# An antibody across the strands and loops of an iron-sulfur protein

The target was a (2Fe-2S)-binding protein from Actinomycetota. The surface covered by the binder, an antibody Fv, combined short strands with neighboring loops, and mixed aromatic, charged and small polar residues.

Target sequence: MAASKVATLGELTDAVPHRVEVDGVPVCLVRFGDEVKAIHDTCSHQEWSLTDGGTVYGNEVECSLHGSAFDLDDGRPSSLPATRPIPTFAVEIDGDAVLLDVHAPTNDAPFPDH

Starting antibody: VH: QVQLQETGGGLVQPGGSMKISCVTSGFKIYVASMSWVRQSPGKGLEWVAEIQMKADGYTTYYAPSVKGRFTVSRDDSQNMVYLQMNNLRAEDTGIYYCAQPKRTYGGFAYWGQGTTVTVSS VL: DIVLTQTPLTLPVSPGQRATISCRASQSLLYGGDNYLNWYQQKPGQPPKLLVHAGSNLYSGVPARFSGSGSGTDFTLTIHPVEPEDFATYYCQQSYEFPLTFGGGTKLEIK

Modelled complex:
């Protein structure tokens, strides 16, 4: 299926994690100027929401629960306790529209358990 | 995609001054620490300076070889990092890289292509 | 300041073989259960590329033939099997304390 509009650029504050839910999938969006990066919103360590108190450092989102950080380009953790990557999604920008397809992740990380 | 690009290198006389810059894209530096690392053709890599993000108080650190002569600074609104180099010596000659350390474990995951500084009489 | 001593300085190997590079720190790099030692690859005319962080954690996108091991003061980077694109210079670097320091490098050369 094609990508769908999930947000507008204007809704996104630079380097602040922003949660959207697309077809039941929670997604963490991070804007860097005219770019937006997208990863699954669930930390692979304890299934905590990355957007719930999470912070951006460089090109990573740090989980607020135990400090696991995930790279926004490949979803891999850069710090313990998380050891498993999380799903990543390609983002397309069309005017002000932020587009992605949650059914076409860009890595092979499993979607987190509920 | 993260990119770092250094500019401002060139030839300078011993005792002279030079300012080099690093522009970044693909993220915003106000949420990151940034470092300078140098390398000469006959020497290995040497970490030079680091400036931490606003949330960490903009704290700066310097290698002993440059402390008191070099000043690292940043302009978060322009996504820029600077290195002011004063009282330059021949041993300061090398390629100067802008690098971004990971928060956890401190490895430098992103590097620019470098800018060459030559200190020659 | 923490001194990192790499051995050997030059390591000739043939493609397909195992390469083993040593980094010894002048003090322990272990803090809180984590080793603050990183490994980089550098090819001529290019910046360093992060291979391994925290002693043994393979960085994103790095082939599985690279591995880091060791703890405290003695660390090893292993390449097996060595591929033609692996001929380069390898550096260790400690992030335990400022000033951050690098090893002197190990040049991996075709035998």
């Amino acid at each position: 299926m094609a990508a769908s509009k999930v947000a507008t650029l204007g809704e996104l504050t630079d380097a602040v994690p922003h949660r959207v839910e697309v077809d039941g999938v929670p997604v963490c969006l991070v804007r860097f100027g005219d770019e937006v990066k997208a990863i699954h919103d669930t930390c692979s360590h304890q299934e905590w929401s990355l957007t719930d108190g999470g912070t951006v450092y460089g090109n990573e989102v740090e989980c607020s629960l135990h400090g696991s950080a995930f790279d926004l380009d490949d979803g891999r953790p850069s710090s313990l306790p998380a050891t498993r990557p999380i799903p990543t999604f390609a983002v397309e920008i069309d005017g002000d529209a932020v587009l992605l397809d949650v059914h076409a992740p860009t890595n092979d990380a499993p979607f987190p358990d509920h | 995609q993260v990119q770092l690009q250094e500019t401002g290198g060139g030839l300078v006389q011993p005792g002279g001054s030079m300012k080099i810059s690093c522009v970044t894209s693909g993220f915003k530096i106000y949420v990151a620490s940034m470092s300078w690392v140098r390398q000469s053709p006959g020497k290995g890599l040497e970490w030079v300076a680091e400036i931490q993000m606003k949330a960490d108080g903009y704290t700066t650190y310097y290698a002993p070889s440059v402390k008191g002569r070099f000043t690292v600074s940043r302009d978060d609104s322009q996504n820029m990092v600077y290195l002011q180099m004063n009282n330059l010596r021949a041993e300061d000659t090398g390629i100067y890289y802008c690098a971004q350390p990971k928060r956890t474990y401190g490895g430098f995951a992103y590097w620019g292509q470098g800018t060459t500084v030559t200190v020659s009489s | 300041d923490i001194v990192l001593t790499q051995t050997p300085l030059t390591l000739p190997v043939s493609p397909g073989q195992r390469a083993t590079i040593s980094c010894r720190a002048s003090q322990s790099l272990l803090y809180g259960g984590d080793n603050y030692l990183n490994w980089y690859q550098q090819k001529p005319g290019q910046p360093p590329k992060l291979l391994v962080h925290a002693g043994s954690n393979l960085y994103s996108g790095v082939p599985a033939r690279f591995s880091g091991s060791g703890s405290g003061t003695d660390f090893t980077l292993t390449i097996h099997p060595v591929e033609p694109e692996d001929f380069a210079t390898y550096y260790c670097q400690q992030s335990y304390e400022f000033p951050l320091t690098f090893g002197g490098g190990t040049k991996l050369e075709i035998k």

All structures and outcomes here were computed by a model, with no experiment to confirm them. HC and LC mark the antibody's heavy and light chains, each numbered sequentially, and residues without either label belong to the target. Every candidate was built on and compared with the best design so far, called the reference.

## Heavy-chain loops and the Phe32 and Tyr57 patches

The first candidate combined HC Lys28Tyr, HC Lys102Arg and LC Asn57Leu. The starting antibody had no reliable pose, so the old residues' contacts were unknown. By the model, this candidate was more likely to bind, and it became the reference.

HC Tyr28 lay against Phe32 and Lys37, hydrogen-bonded to Glu35 and made a backbone hydrogen bond with Gly58. HC Arg102 formed a salt bridge with Glu60 and a hydrogen bond to Ser78, while LC Leu57 grazed Leu80. Both heavy-chain substitutions looked chemically well matched, but the credit could not be divided.

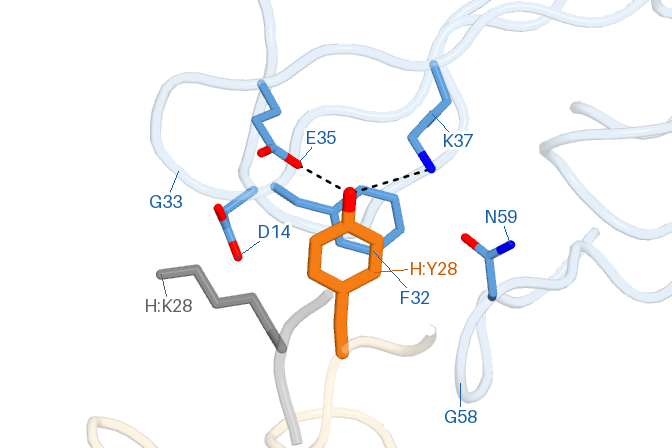
HC Lys28Tyr near Phe32, Glu35, Lys37 and Gly58, with the old side chain in gray, the new one in orange and target residues in blue. These views use one predicted model apiece and draw its polar contacts as dashes; a bond that most other predictions lack is treated as absent in the text.

Next came HC Tyr28Asn, HC Pro101Phe and LC Ser60Thr. Besides the tyrosine's contacts, these involved backbone hydrogen bonds from HC Pro101 to Tyr57 and from LC Ser60 to Ser78. The model judged binding less likely, and the reference stayed. No dependable pose emerged; losing the aromatic ring or the loop-stiffening proline might have been responsible.

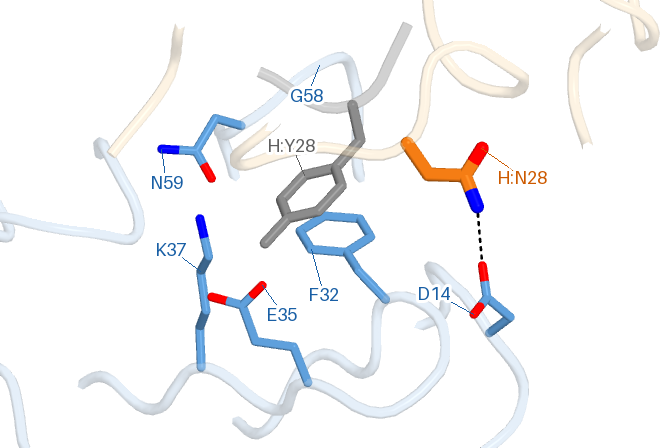
HC Tyr28Asn beside Phe32, Glu35 and Lys37.

HC Gly26Arg and HC Ala32Phe enlarged two small residues in CDR-H1. The glycine had brushed Asn59, and the alanine had rested on Tyr57. Predicted binding became far less likely, so both were dropped. The model could not place the antibody with confidence, perhaps because one or both positions lacked room.

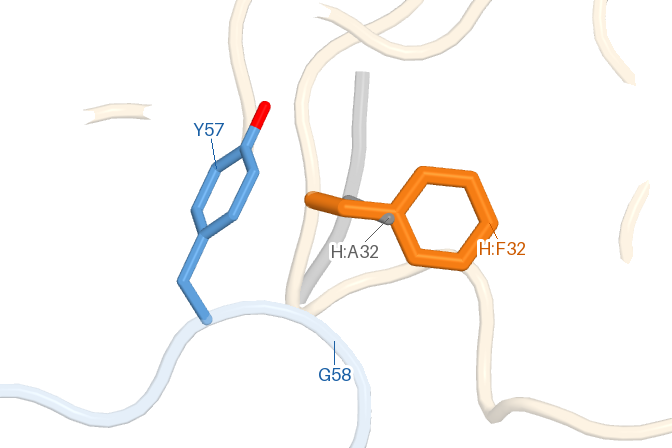
HC Ala32Phe next to Tyr57 and Gly58.

## CDR-L2 and the loop around Ser78

LC Leu58Ile altered a residue in light contact with Ser79 and Leu80. The modelled likelihood of binding hardly moved, and leucine stayed. Isoleucine made the same glancing contacts, suggesting that branching mattered little here.

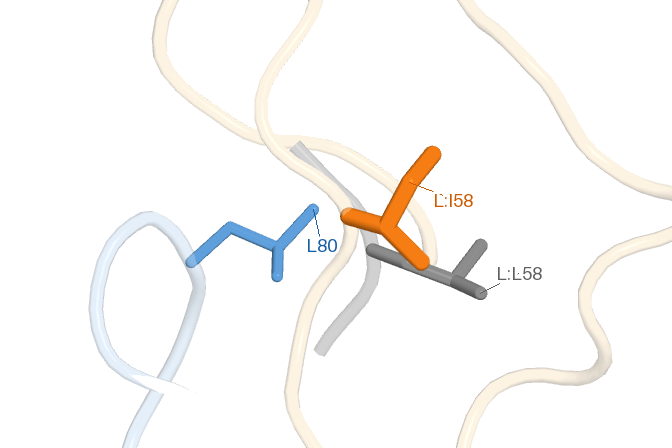
LC Leu58Ile near Leu80.

One position along, LC Tyr59Phe removed the hydroxyl from a ring that sat against Ser78. This made the antibody more likely to bind, by the model, and set a new reference. Phenylalanine packed against both Ser78 and Ser79. The hydroxyl had shown no hydrogen bond to the target, so removing it may have allowed a closer fit at little cost.

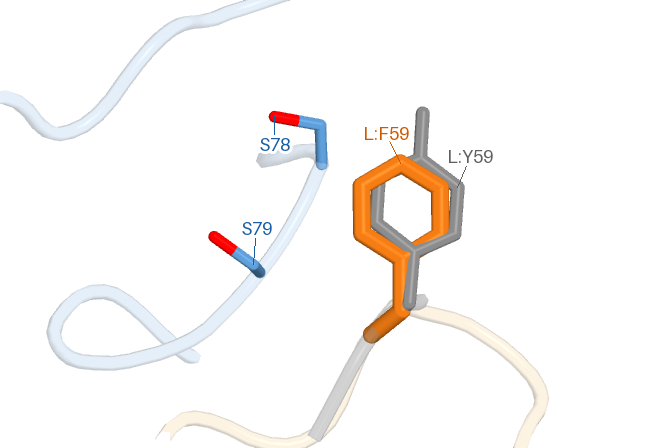
LC Tyr59Phe alongside Ser78 and Ser79.

## CDR-H1 around Gly58

HC Val31Leu lengthened a residue that nestled against Tyr57 and Gly58 and shared a backbone hydrogen bond with the latter. The candidate was far less likely to bind in the model's view, and was discarded. It had no trustworthy pose. With the two backbones so close, a longer side chain plausibly did not fit.

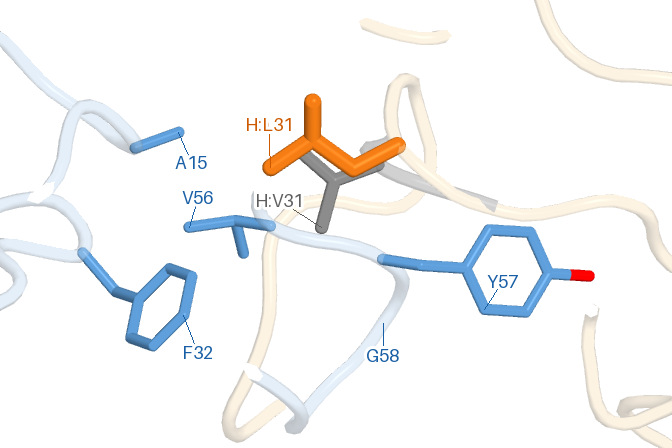
HC Val31Leu near Val56, Tyr57 and Gly58.

HC Tyr28Asp replaced the ring that touched Phe32 and Lys37 and, in this reference, hydrogen-bonded to both Glu35 and Lys37. The predicted chance of binding fell, so tyrosine was retained. Aspartate still touched Phe32, but lost the hydrogen bonds and sat near the like-charged Asp14. The pose shifted, pulling HC Tyr30 off Asp14 and Phe32. Repulsion and the missing ring probably both contributed.

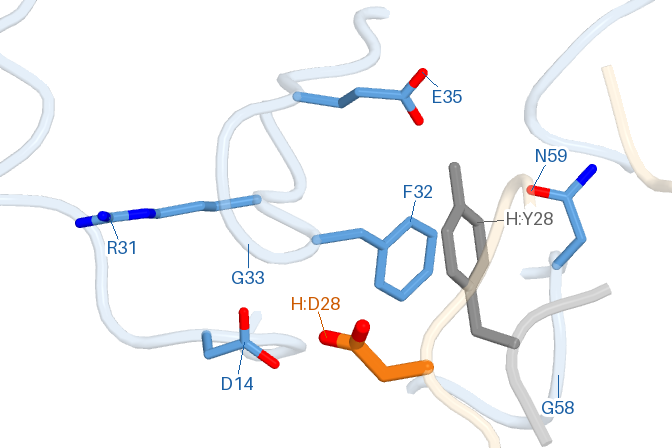
HC Tyr28Asp among Asp14, Phe32 and Glu35.

## Both flanks of the interface

LC Ser60Leu changed a serine that hydrogen-bonded to Arg76 and met Ser78 through packing and a backbone bond. The model found binding about as likely as before, leaving the reference unchanged. Leucine gave up the Arg76 bond but kept both Ser78 contacts, which suggested that the hydroxyl was dispensable.

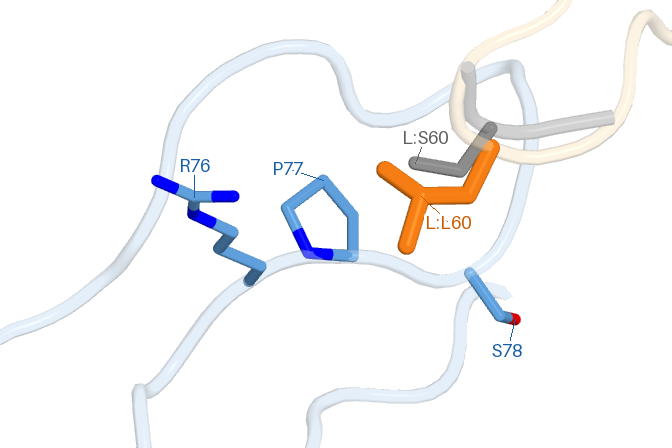
LC Ser60Leu by Arg76, Pro77 and Ser78.

Three aromatic rings were replaced in HC Phe27Glu, HC Tyr30Asn and LC Phe59Leu. The first had packed on Gly58, the second on Phe32 and Asp14 (with a hydrogen bond to Asp14), and the third on Ser78 and Ser79. Binding was predicted to be much less likely, and none was kept.

HC Glu27 reached Phe32 and the Gly33 backbone but came close to Asp14. HC Asn30 had no lasting contact, and LC Leu59 only skimmed Ser78. Lost packing and charge repulsion were both plausible causes.

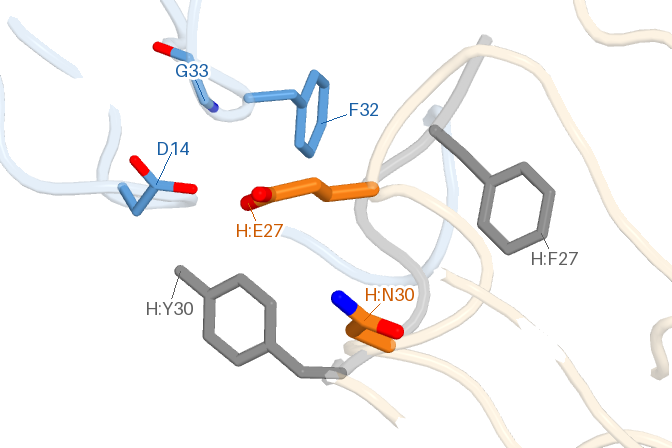
HC Phe27Glu and HC Tyr30Asn near Asp14, Phe32 and Gly33, with the old binder laid onto the new pose.

## CDR-H3 beside Glu62

HC Arg103His and HC Thr104Asp changed two partners of Glu62. The arginine had formed a salt bridge with it while packing on Thr55 and Tyr57, and the threonine had hydrogen-bonded to it. The pair came out more likely to bind, by the model, and was carried forward.

HC His103 preserved the packing and hydrogen-bonded to Glu62, while HC Asp104 put a negative charge near that glutamate. Elsewhere, LC Ser60 gained a bond to the Pro77 backbone and LC Phe59 left Ser79. These contacts did not readily explain the gain.

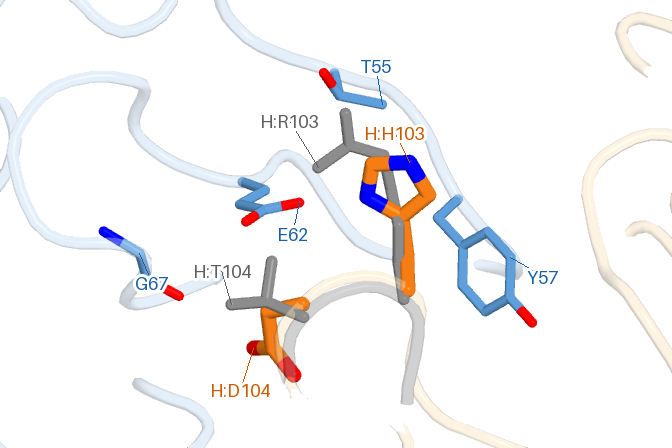
HC Arg103His and HC Thr104Asp near Thr55, Tyr57 and Glu62.

## Around Tyr57 and Glu60

The next candidate carried HC Ser33Tyr, LC Ser60Arg and LC Tyr96Leu. HC Ser33 had bonded to Tyr57 through its backbone, LC Ser60 had held Pro77 and Ser78, and LC Tyr96 had no consistent contact. The model rated binding more likely, making this the reference.

HC Tyr33 kept the backbone bond and added packing on Tyr57. LC Arg60 retained the serine's contacts and formed a salt bridge with Glu60, despite lying near the positive Arg76. LC Leu96 made no regular contact. Either new interaction could have helped, but neither was tested alone.

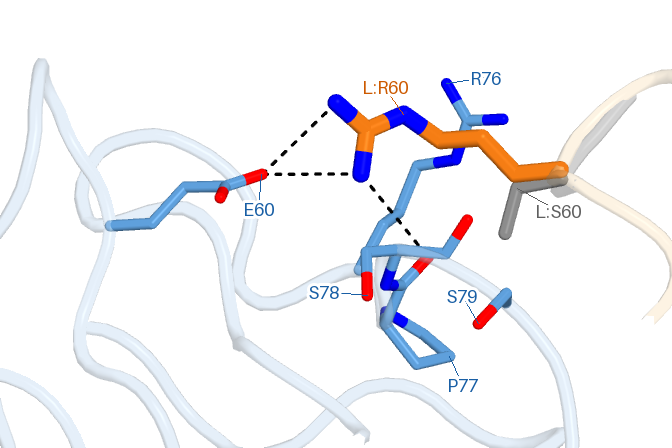
LC Ser60Arg near Glu60, Arg76, Pro77 and Ser78.

HC Tyr28Lys and HC Tyr33Trp then exchanged the tyrosines lying on the Phe32 patch and on Tyr57, respectively. The modelled prospect of binding dropped sharply, and both tyrosines stayed. Tryptophan kept the Tyr57 contacts, whereas lysine barely reached Phe32 and lost the links to Glu35, Lys37 and Gly58. That pointed to HC position 28, though a cost from tryptophan could not be excluded.

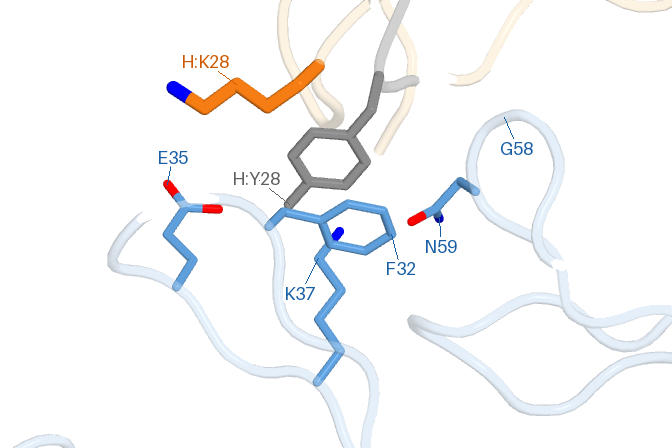
HC Tyr28Lys beside Phe32, Glu35 and Lys37.

## In and around the CDR1 loops

HC Ile29Leu and LC Gly32Asp changed residues with no persistent target contact. The result was more likely to bind, according to the model, and took over as the reference. Neither new residue engaged the target, so the contacts offered no explanation; an effect on loop shape was possible.

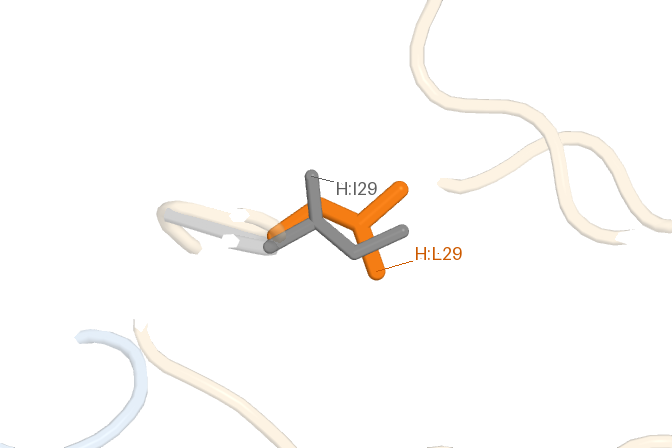
HC Ile29Leu, with no target residue close enough to be drawn.

HC Phe27Leu, HC Tyr28Gly and HC Val31Ser shrank three residues that met Gly58, including the tyrosine spanning Phe32, Glu35 and Lys37. By the model, binding was far less likely, and the reference stood.

HC Leu27 packed on Gly58 and Asn59, and HC Ser31 bonded to the Val56 backbone. The backbone bonds to Gly58 survived, but the tyrosine's side-chain contacts vanished, HC Tyr30 lost its hold on Phe32, and HC Ala32 left Tyr57. Backbone pairing apparently could not make up for the missing packing.

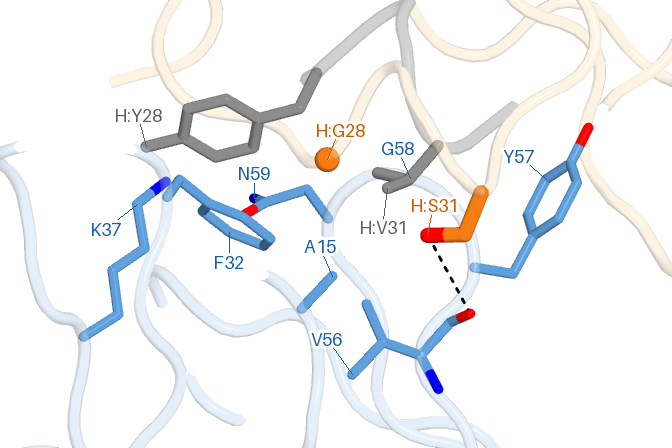
HC Tyr28Gly and HC Val31Ser near Phe32, Lys37, Tyr57 and Gly58.

## What this target wants from a binder

The best design was the reference that acquired HC Ile29Leu and LC Gly32Asp. It had a confidently modelled interface and was predicted to be far more likely to bind than the start.

Final antibody: VH: QVQLQETGGGLVQPGGSMKISCVTSGFYLYVAYMSWVRQSPGKGLEWVAEIQMKADGYTTYYAPSVKGRFTVSRDDSQNMVYLQMNNLRAEDTGIYYCAQPRHDYGGFAYWGQGTTVTVSS VL: DIVLTQTPLTLPVSPGQRATISCRASQSLLYDGDNYLNWYQQKPGQPPKLLVHAGSLLFRGVPARFSGSGSGTDFTLTIHPVEPEDFATYYCQQSLEFPLTFGGGTKLEIK

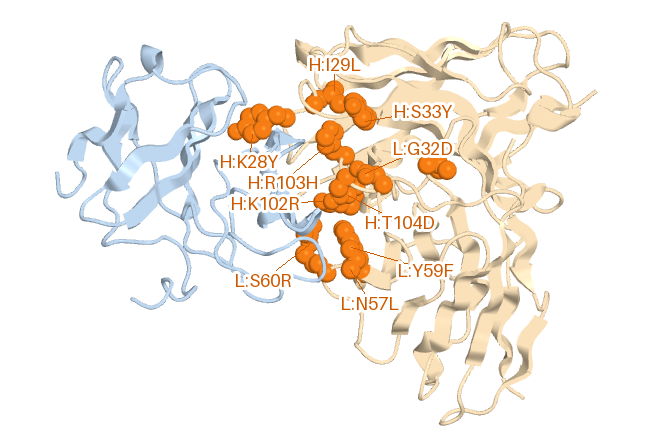
The whole final complex, with the target in pale blue, the binder in pale orange and side chains that differ from the start as orange spheres.

The predictions favored a CDR-H1 that paired its backbone with Gly58 and covered the nearby surface with rings. Tyrosine at HC 28 had the strongest support, supplying both packing on Phe32 and Lys37 and a hydroxyl for Glu35. HC Phe27, HC Tyr30 and HC Tyr33 added packing on Gly58, Phe32 and Tyr57, while compact HC Val31 and HC Ala32 sat close to the target.

The favored design met Glu60 with arginines at HC 102 and LC 60, and Glu62 with HC His103, although each arrived alongside other mutations. CDR-L2 made backbone bonds along the loop from Pro77 to Leu80, with phenylalanine preferred over tyrosine at LC 59.

The predictions argued against replacing HC Tyr28, lengthening HC Val31, enlarging HC Gly26 and HC Ala32 together, and placing acidic side chains near Asp14.